Researcher: The target is a bacterial DUF4148 domain-containing protein: MGLVLATLMITTAGIAAANTATPRVHRRAVNQHARIHQGVRSGRLTPGETARLRMGQHHVHAMAHRAKADGVVTPRERARLWHAQNRQSRHIYRLKHNARRA

The starting nanobody, numbered sequentially like the target, is: QVQLVESGGGLVQAGGSLRLSCVVSGSISSDKFVGWYRQAPGKQRELVAAIAGSSYTMYVDSVKGRFTISKDNAKKTVYLQMNSLKPEDTADYFCNLGDLDGRGLDVWGQGTQVTVSS

Computed backbone of the complex, before any changes:
């Protein structure tokens, strides 16, 4: 008697977004922390530059927390967070590619 | 127009303490921070410690545990308490008001010299 092959099916359940969820903001923040960390390890960021960039990461986190305090993160608040993260991304790039070294 | 006035610098022996003060002629809202920067001869000016209007603080590793930044909202003053001072802390210290939203605010004080003798 032959063996019956079992097919394992994995289905992806939809994730219902909460009115206060900011998964894209969180994912971008994690990426930006990693970019800062890489700049530290490579010597491209001085200690002062690193502290400045980490202040910027905290600022975006505080913006997201404040937006959630009302129980709903509006499209306007999501846009403001997106723009703030774009500015932070440019700042990380600029400080990692200037002439200063650790 | 916002102005910053520093005070409290001087000559101190290694192991000693100083407290720097930065009087700010305006409110420090949550999108702003006050930073203490230092510049030793021949070196770049770098952030040492910062405090946001939210009271969130940040320090570079070389001063953690020795320096404390704080603010007194009633006096509109930001302090840098510097303990266990070392000769490598010798520098001009500058207070800066900047913003975290990228709107280009960048106001500096005139600086105060700290000299730590060995």
């Amino acid at each position: 008697m032959g063996l019956v092959l079992a097919t394992l099916m994995i289905t992806t359940a939809g994730i219902a977004a909460a009115n206060t969820a900011t998964p894209r903001v969180h994912r971008r923040a994690v990426n930006q922390h990693a970019r800062i960390h890489q700049g530290v390890r490579s010597g491209r960021l001085t200690p002062g530059e690193t502290a400045r960039l980490r202040m910027g990461q905290h600022h975006v986190h505080a913006m997201a927390h404040r937006a959630k305090a009302d129980g709903v993160v509006t499209p306007r608040e999501r846009a403001r967070l997106w723009h703030a993260q774009n500015r932070q991304s440019r700042h990380i790039y600029r400080l990692k590619h200037n002439a200063r070294r650790a | 127009q916002v102005q910053l006035v520093e005070s409290g610098g001087g000559l101190v022996q290694a192991g000693g303490s100083l407290r720097l003060s930065c009087v700010v002629s305006g409110s420090i809202s949550s999108d702003k921070f006050v930073g203490w920067y230092r510049q030793a001869p021949g070196k770049q000016r770098e952030l040492v410690a910062a405090i946001a209007g939210s009271s969130y603080t940040m320090y570079v590793d070389s001063v953690k545990g020795r320096f404390t930044i704080s603010k007194d909202n009633a006096k509109k003053t930001v302090y840098l308490q510097m303990n266990s001072l070392k000769p490598e802390d010798t520098a001009d210290y500058f207070c800066n008001l900047g913003d975290l939203d990228g709107r280009g605010l960048d106001v500096w004080g005139q600086g105060t010299q700290v000299t730590v003798s060995s």

Modeller: All structures and effects on binding discussed here are computed, not measured.

Researcher: The first design makes D101H and G102R in the binder's CDR3. D101 hydrogen-bonds to target H59 and, through backbone, to R87, which G102 only grazes. What happens?

Modeller: Predicted binding is much weaker, and no reliable pose emerges. Removing an acid and adding an arginine may be unfavorable beside target R87. The starting nanobody remains the baseline.

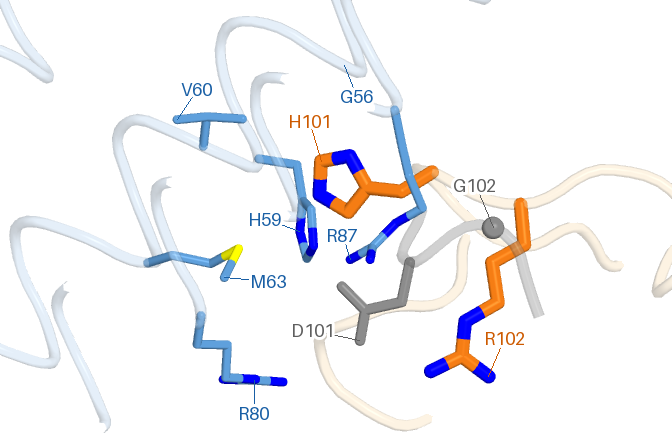
D101H and G102R laid onto the earlier pose near target H59 and R87, with old side chains gray, new ones orange and target residues blue. Here and below, any dashes link polar atoms that lie close in one sampled model; the description keeps to bonds found in a majority of the models.

Researcher: What about F33Y in CDR1 with Y56T in CDR2? F33 rests against target R52 and M55, and Y56 against M55 and H58.

Modeller: The pair is predicted to weaken binding. The binder's placement is uncertain, so contacts cannot tell us whether the added hydroxyl or the lost ring is responsible.

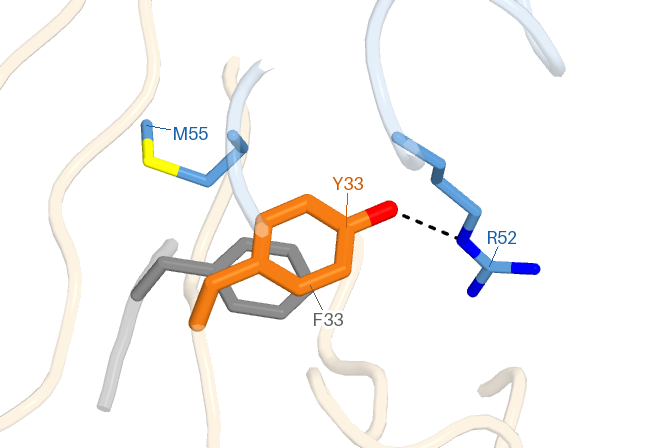
F33Y beside target R52 and M55.

Researcher: Suppose F33Y comes with A50V instead. A50, in CDR2, touches target M55.

Modeller: The modelled interaction gets much weaker, again without a dependable pose. Both edits add bulk near target M55, so crowding is a possible cause.

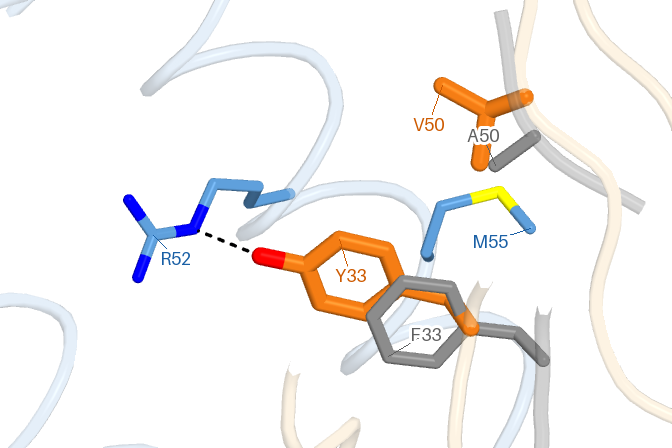
F33Y and A50V with target R52 and M55.

Researcher: Next come M58W in CDR2 and R103Q in CDR3. M58 lies against target A51, R54 and M55, while R103 has no lasting contact.

Modeller: Predicted binding is stronger, and this design becomes the baseline. The pose shifts, putting W58 over target P47, G48 and A51, and Q103 against R87. Binder Y37 and N96 gain hydrogen bonds to target R52, and binder Q44 to the backbone of target R101, although D101 loses its bond to target H59. A broad indole plausibly suits a helix surface made of small residues, but removing a positive charge may also help.

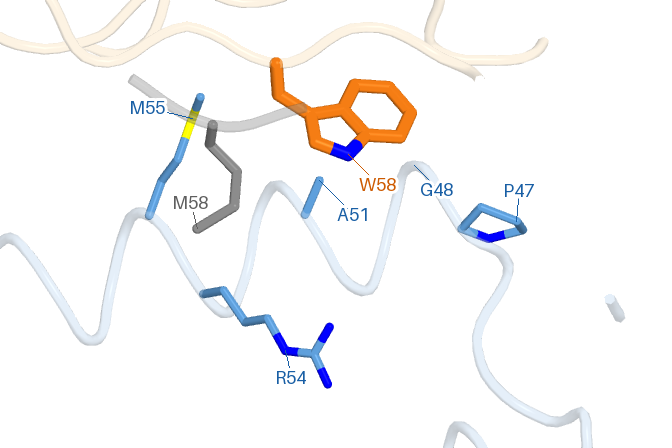
M58W with target P47, G48, A51, R54 and M55.

Researcher: From there, what do W58L and L100V do? W58 covers that patch around target G48, and L100, in CDR3, touches target H59.

Modeller: They are predicted to impair binding. L58 sits on target A51, R54 and M55, as methionine does, and V100 meets M55 and H59. Binder Q44 and N96 lose their new hydrogen bonds. Uncovering target P47 and G48 may be part of the cost.

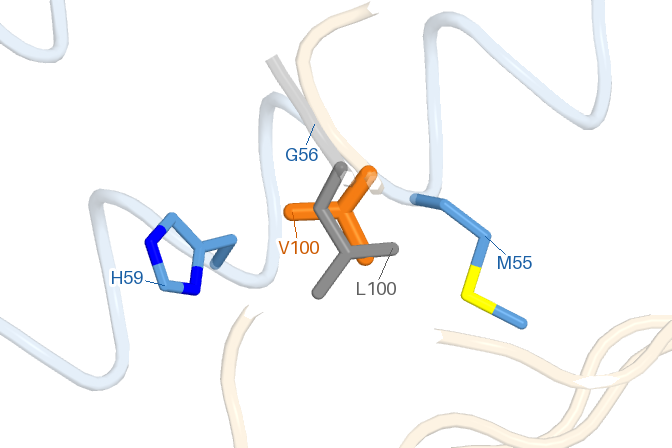
L100V near target M55, G56 and H59.

Researcher: And L100Q with D101Q? In the baseline, L100 contacts target H59, and D101 forms a salt bridge with target R87.

Modeller: Predicted binding is far weaker, with no trustworthy pose. Glutamine offers neither leucine's nonpolar surface nor aspartate's charge, and either loss could matter.

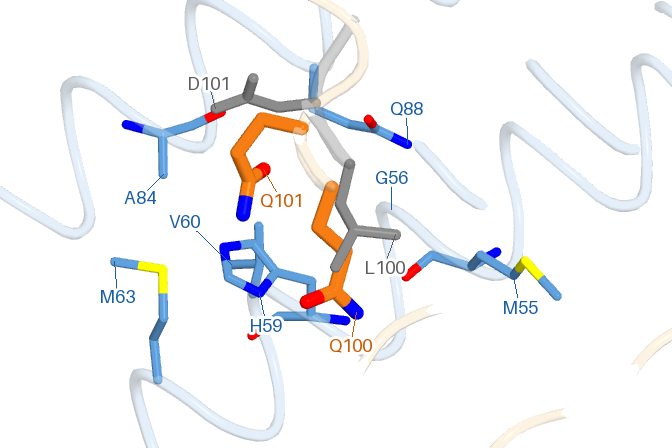
L100Q and D101Q laid onto the earlier pose near target M55, H59, V60 and Q88.

Researcher: How about G98E and G102R in CDR3? G98 brushes target R52, and G102 makes a backbone hydrogen bond to target R94.

Modeller: These edits are predicted to weaken binding greatly, and the binder cannot be placed with confidence. The loop may lack room for such long side chains, or binder R102 may be repelled by target R94.

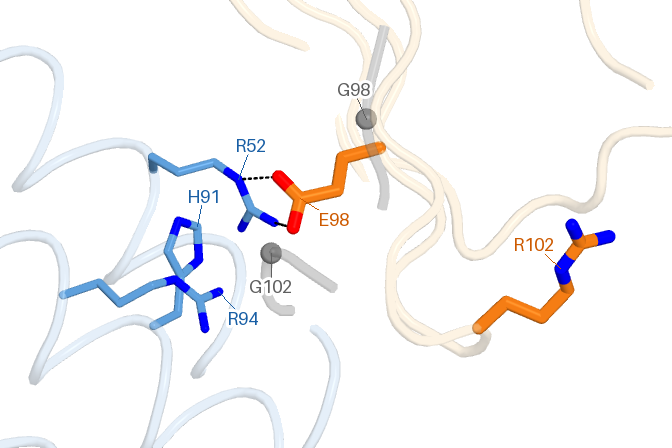
G98E and G102R with target R52, H91 and R94.

Researcher: Take G98A with D101L. The glycine hardly reaches target R52, and the aspartate holds the salt bridge to target R87.

Modeller: The modelled interaction gets much stronger, and both edits enter the baseline. L101 nestles among target G56, H59, V60, A84, R87 and Q88, while A98 still only skims R52. Filling this partly nonpolar pocket between helices probably outweighs losing the salt bridge and hydrogen bonds from binder Q44 and N96. Alanine could also stiffen the loop, so the credit cannot be divided.

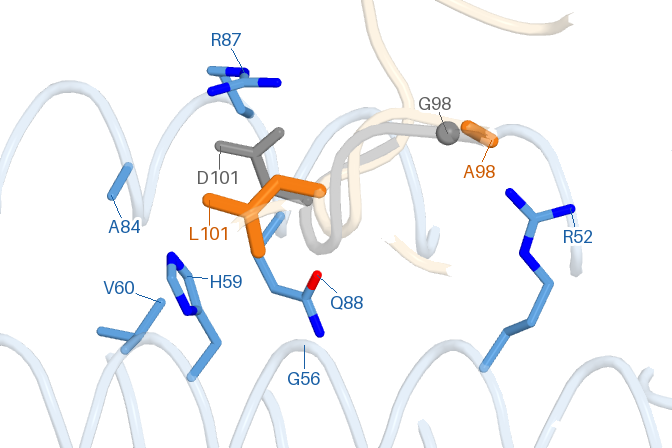
D101L and G98A with target R52, G56, H59, V60, A84, R87 and Q88.

Researcher: What follows from F33V and Y56L? F33 leans on target R52 and M55, and Y56 on M55 and H58.

Modeller: Together they are predicted to improve binding, giving a new baseline. V33 touches only target R52, and L56 keeps M55 and H58. Smaller aliphatic side chains may fit this helix more comfortably, though no added contact explains the gain.

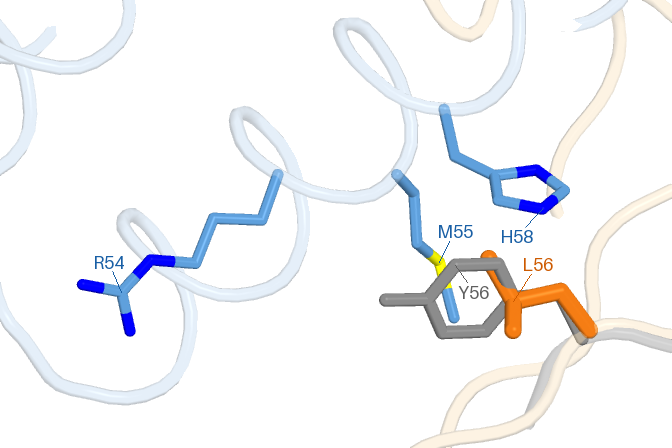
Y56L beside target R54, M55 and H58.

Researcher: Now consider A98S and L101I. A98 is just within reach of target R52, and L101 fills the pocket between helices.

Modeller: Predicted binding is weaker. S98 remains marginal and I101 reaches the same pocket residues, but binder G102 loses its bond to target R94, and Q103 moves from target R87 to R94. Isoleucine branches closer to the backbone, which might distort the loop, though serine could contribute too.

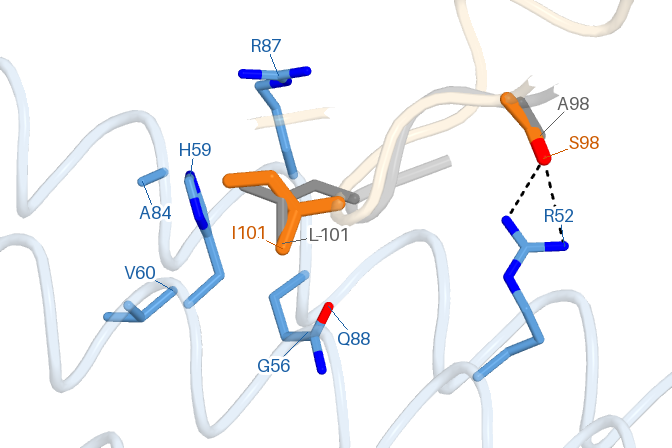
L101I and A98S with target R52, H59, V60, A84 and R87.

Researcher: What if V33F restores the ring alongside L101T? V33 contacts target R52, and L101 spans the pocket from target G56 to Q88.

Modeller: That combination is predicted to impair binding. F33 regains target M55. T101 hydrogen-bonds to target R87 and touches Q88, but leaves G56, H59, V60 and A84, suggesting that a short polar residue fills the pocket poorly.

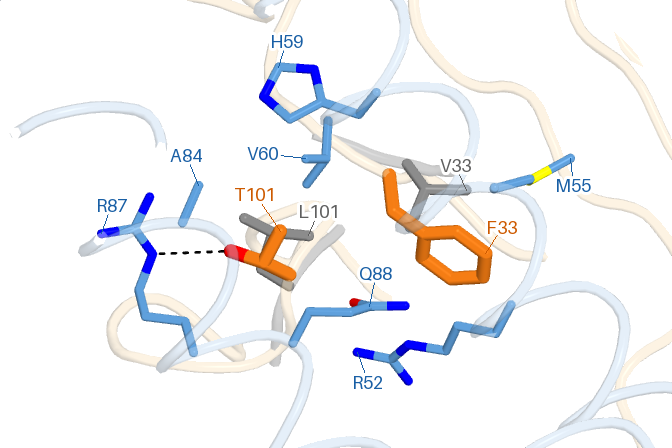
L101T and V33F with target R52, M55, R87 and Q88.

Researcher: And W58A with L101D? W58 lies over target P47, G48 and A51, while L101 occupies the pocket.

Modeller: The modelled interaction gets far weaker. A58 touches only target M55, and D101 recovers the salt bridge to target R87 but none of leucine's other contacts. The charge pair apparently cannot make up for reduced packing at both sites.

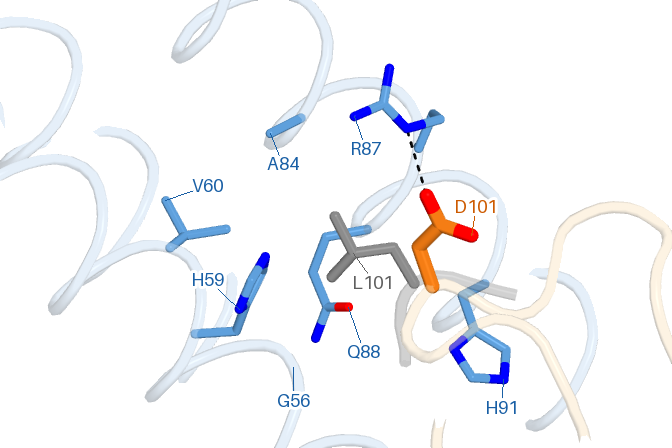
L101D with target H59, V60, A84, R87 and Q88.

Researcher: Another design combines D31E in CDR1 with G102H. D31 grazes target H59, and G102 has its backbone bond to target R94.

Modeller: It is predicted to weaken binding. E31 stays peripheral, while H102 lies against target H91 and R94 and hydrogen-bonds to the latter. These contacts do not explain the loss; perhaps the loop prefers a backbone shape that glycine adopts more easily.

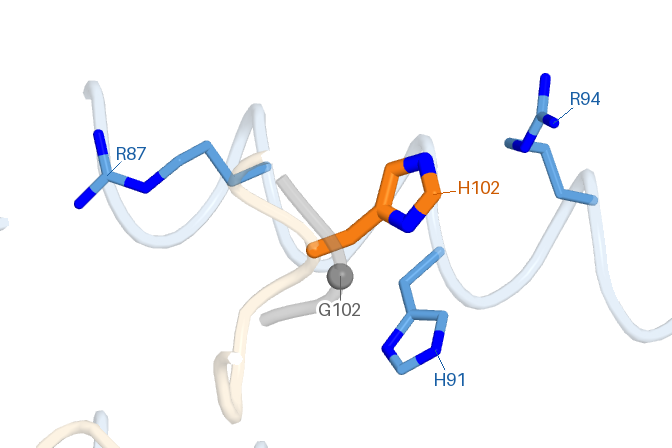
G102H near target R87, H91 and R94.

Researcher: How do W58I and L101W fare? They replace the tryptophan on target P47, G48 and A51 and the leucine in the pocket.

Modeller: Predicted binding is much weaker. I58 contacts target A51, R52 and M55. W101 keeps most pocket contacts but misses target G56, and binder Y37 loses its bond to target R52. A large ring seems better suited to position 58 than to 101, although the effects are not separated.

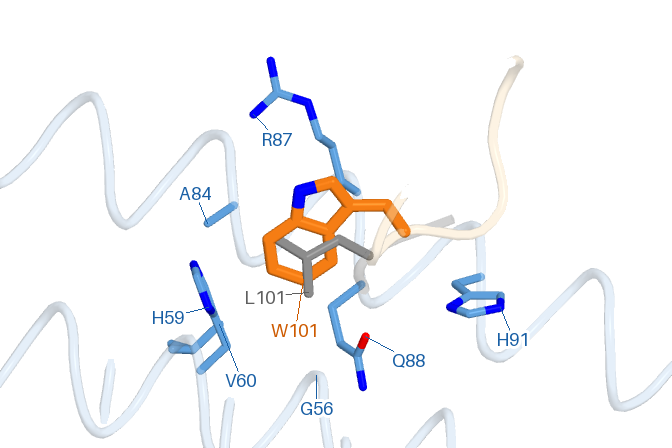
L101W with target G56, H59, V60, A84, R87 and Q88.

Researcher: What about S30T and V33E in CDR1? S30 has a backbone hydrogen bond to target H59, and V33 rests on target R52.

Modeller: They are predicted to impair binding severely. T30 keeps the backbone bond and E33 forms a salt bridge with target R52, but binder Y37 loses its bond to that arginine. Glutamate may compete for R52 while paying a price for shedding water.

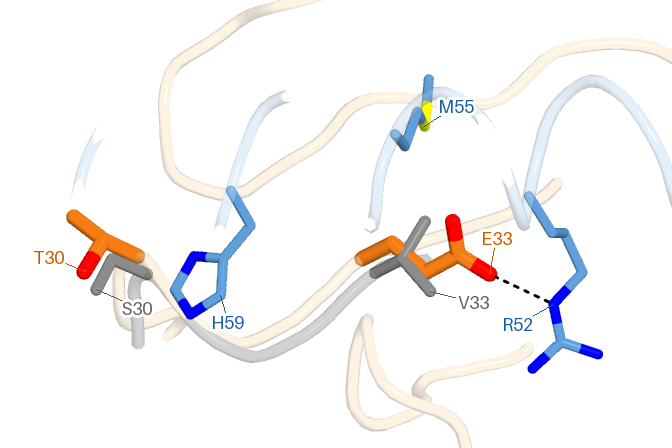
V33E and S30T with target R52, M55 and H59.

Researcher: In the same loop, take S30Y and D31S. S30 makes that bond to target H59, which D31 scarcely touches.

Modeller: Predicted binding is essentially unchanged, so the baseline stays. Y30 exchanges the bond for contact with target R66, and S31 remains at the fringe. The gain and loss may roughly cancel.

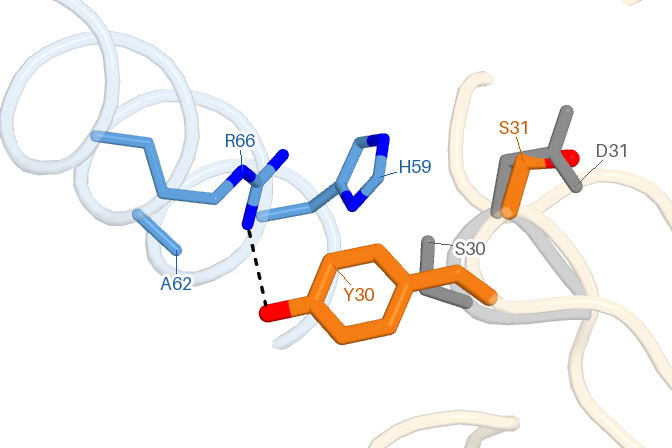
S30Y and D31S near target H59, A62 and R66.

Researcher: And S30K with L100Y? S30 bonds to target H59, and L100 sits against target M55 and H59.

Modeller: The modelled interaction gets weaker. K30 finds no stable partner, and Y100 keeps leucine's neighbors. Binder Y37 loses its bond to target R52, and L101 loses target V60, so the larger ring may be nudging nearby residues out of place.

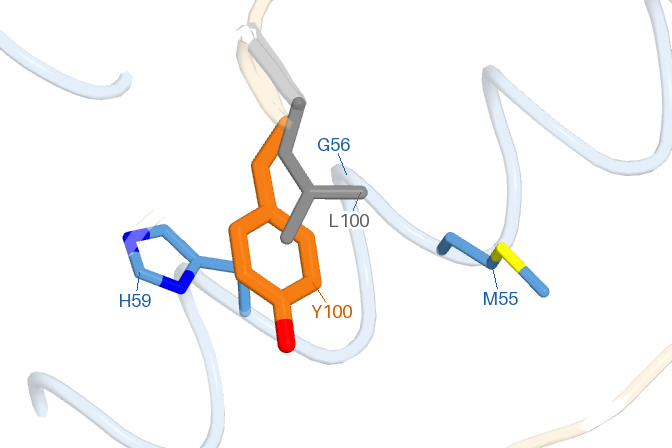
L100Y beside target M55, G56 and H59.

Researcher: Suppose A50S accompanies L101W. A50 touches target M55, and L101 sits between the helices.

Modeller: Predicted binding is far weaker, and the pose is unresolved. This happens with W58 intact, which fits tryptophan being too bulky at 101, but a hydroxyl beside target M55 could also be costly.

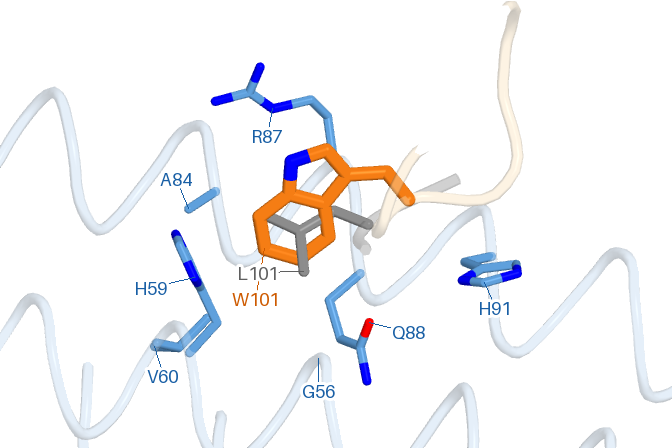
L101W near target H59, V60, A84, R87, Q88 and H91.

Researcher: What do L56R and L101P do? L56 lies on target M55 and H58, and L101 reaches into the pocket at target V60 and A84.

Modeller: They are predicted to weaken binding sharply. The binder shifts, neither new residue holds a contact, and the hydrogen bonds to target R52 and R94 disappear. Proline may reshape CDR3, and arginine is probably a poor match for this basic target.

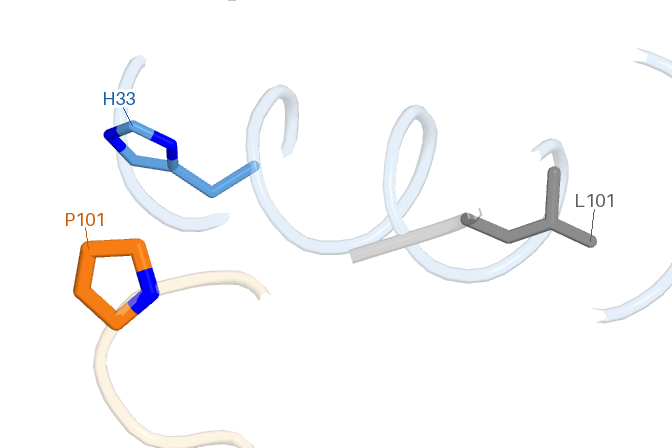
L101P near target H33, with the old binder laid onto the new pose.

Researcher: Which design is best overall?

Modeller: The baseline carrying F33V, Y56L, M58W, G98A, D101L and R103Q, whose predicted binding is much stronger than the starting nanobody's. Its sequence is: QVQLVESGGGLVQAGGSLRLSCVVSGSISSDKVVGWYRQAPGKQRELVAAIAGSSLTWYVDSVKGRFTISKDNAKKTVYLQMNSLKPEDTADYFCNLADLLGQGLDVWGQGTQVTVSS

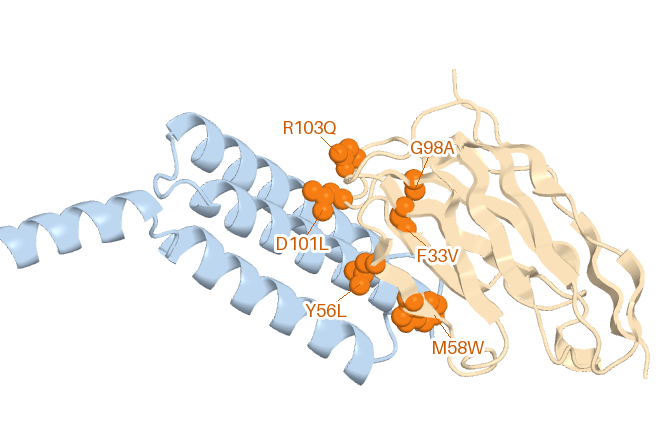
The whole final complex, with the target pale blue, the binder pale orange and side chains that differ from the start as orange spheres.

Researcher: What does this target want from a binder?

Modeller: The predictions favor well-fitted nonpolar side chains, despite the target's many arginines. Leucine at binder position 101 fills the pocket around target V60 and A84, and tryptophan at 58 covers target P47, G48 and A51. Binder V33, A50, L56 and L100 supply modest aliphatic surfaces along the target helix from R52 to H59. Around them, binder Y37 hydrogen-bonds to target R52, G102 bonds to target R94, and neutral Q103 rests on target R87, while position 98 stays small.

Because the edits come in pairs, preferences at single positions remain inferences. With that caution, the predictions disfavor added positive charge, replacing G102, shrinking W58, and putting polar, beta-branched, very bulky or proline residues at 101. They also favor keeping nonpolar packing at binder positions 33 and 101 over exchanging it for a salt bridge.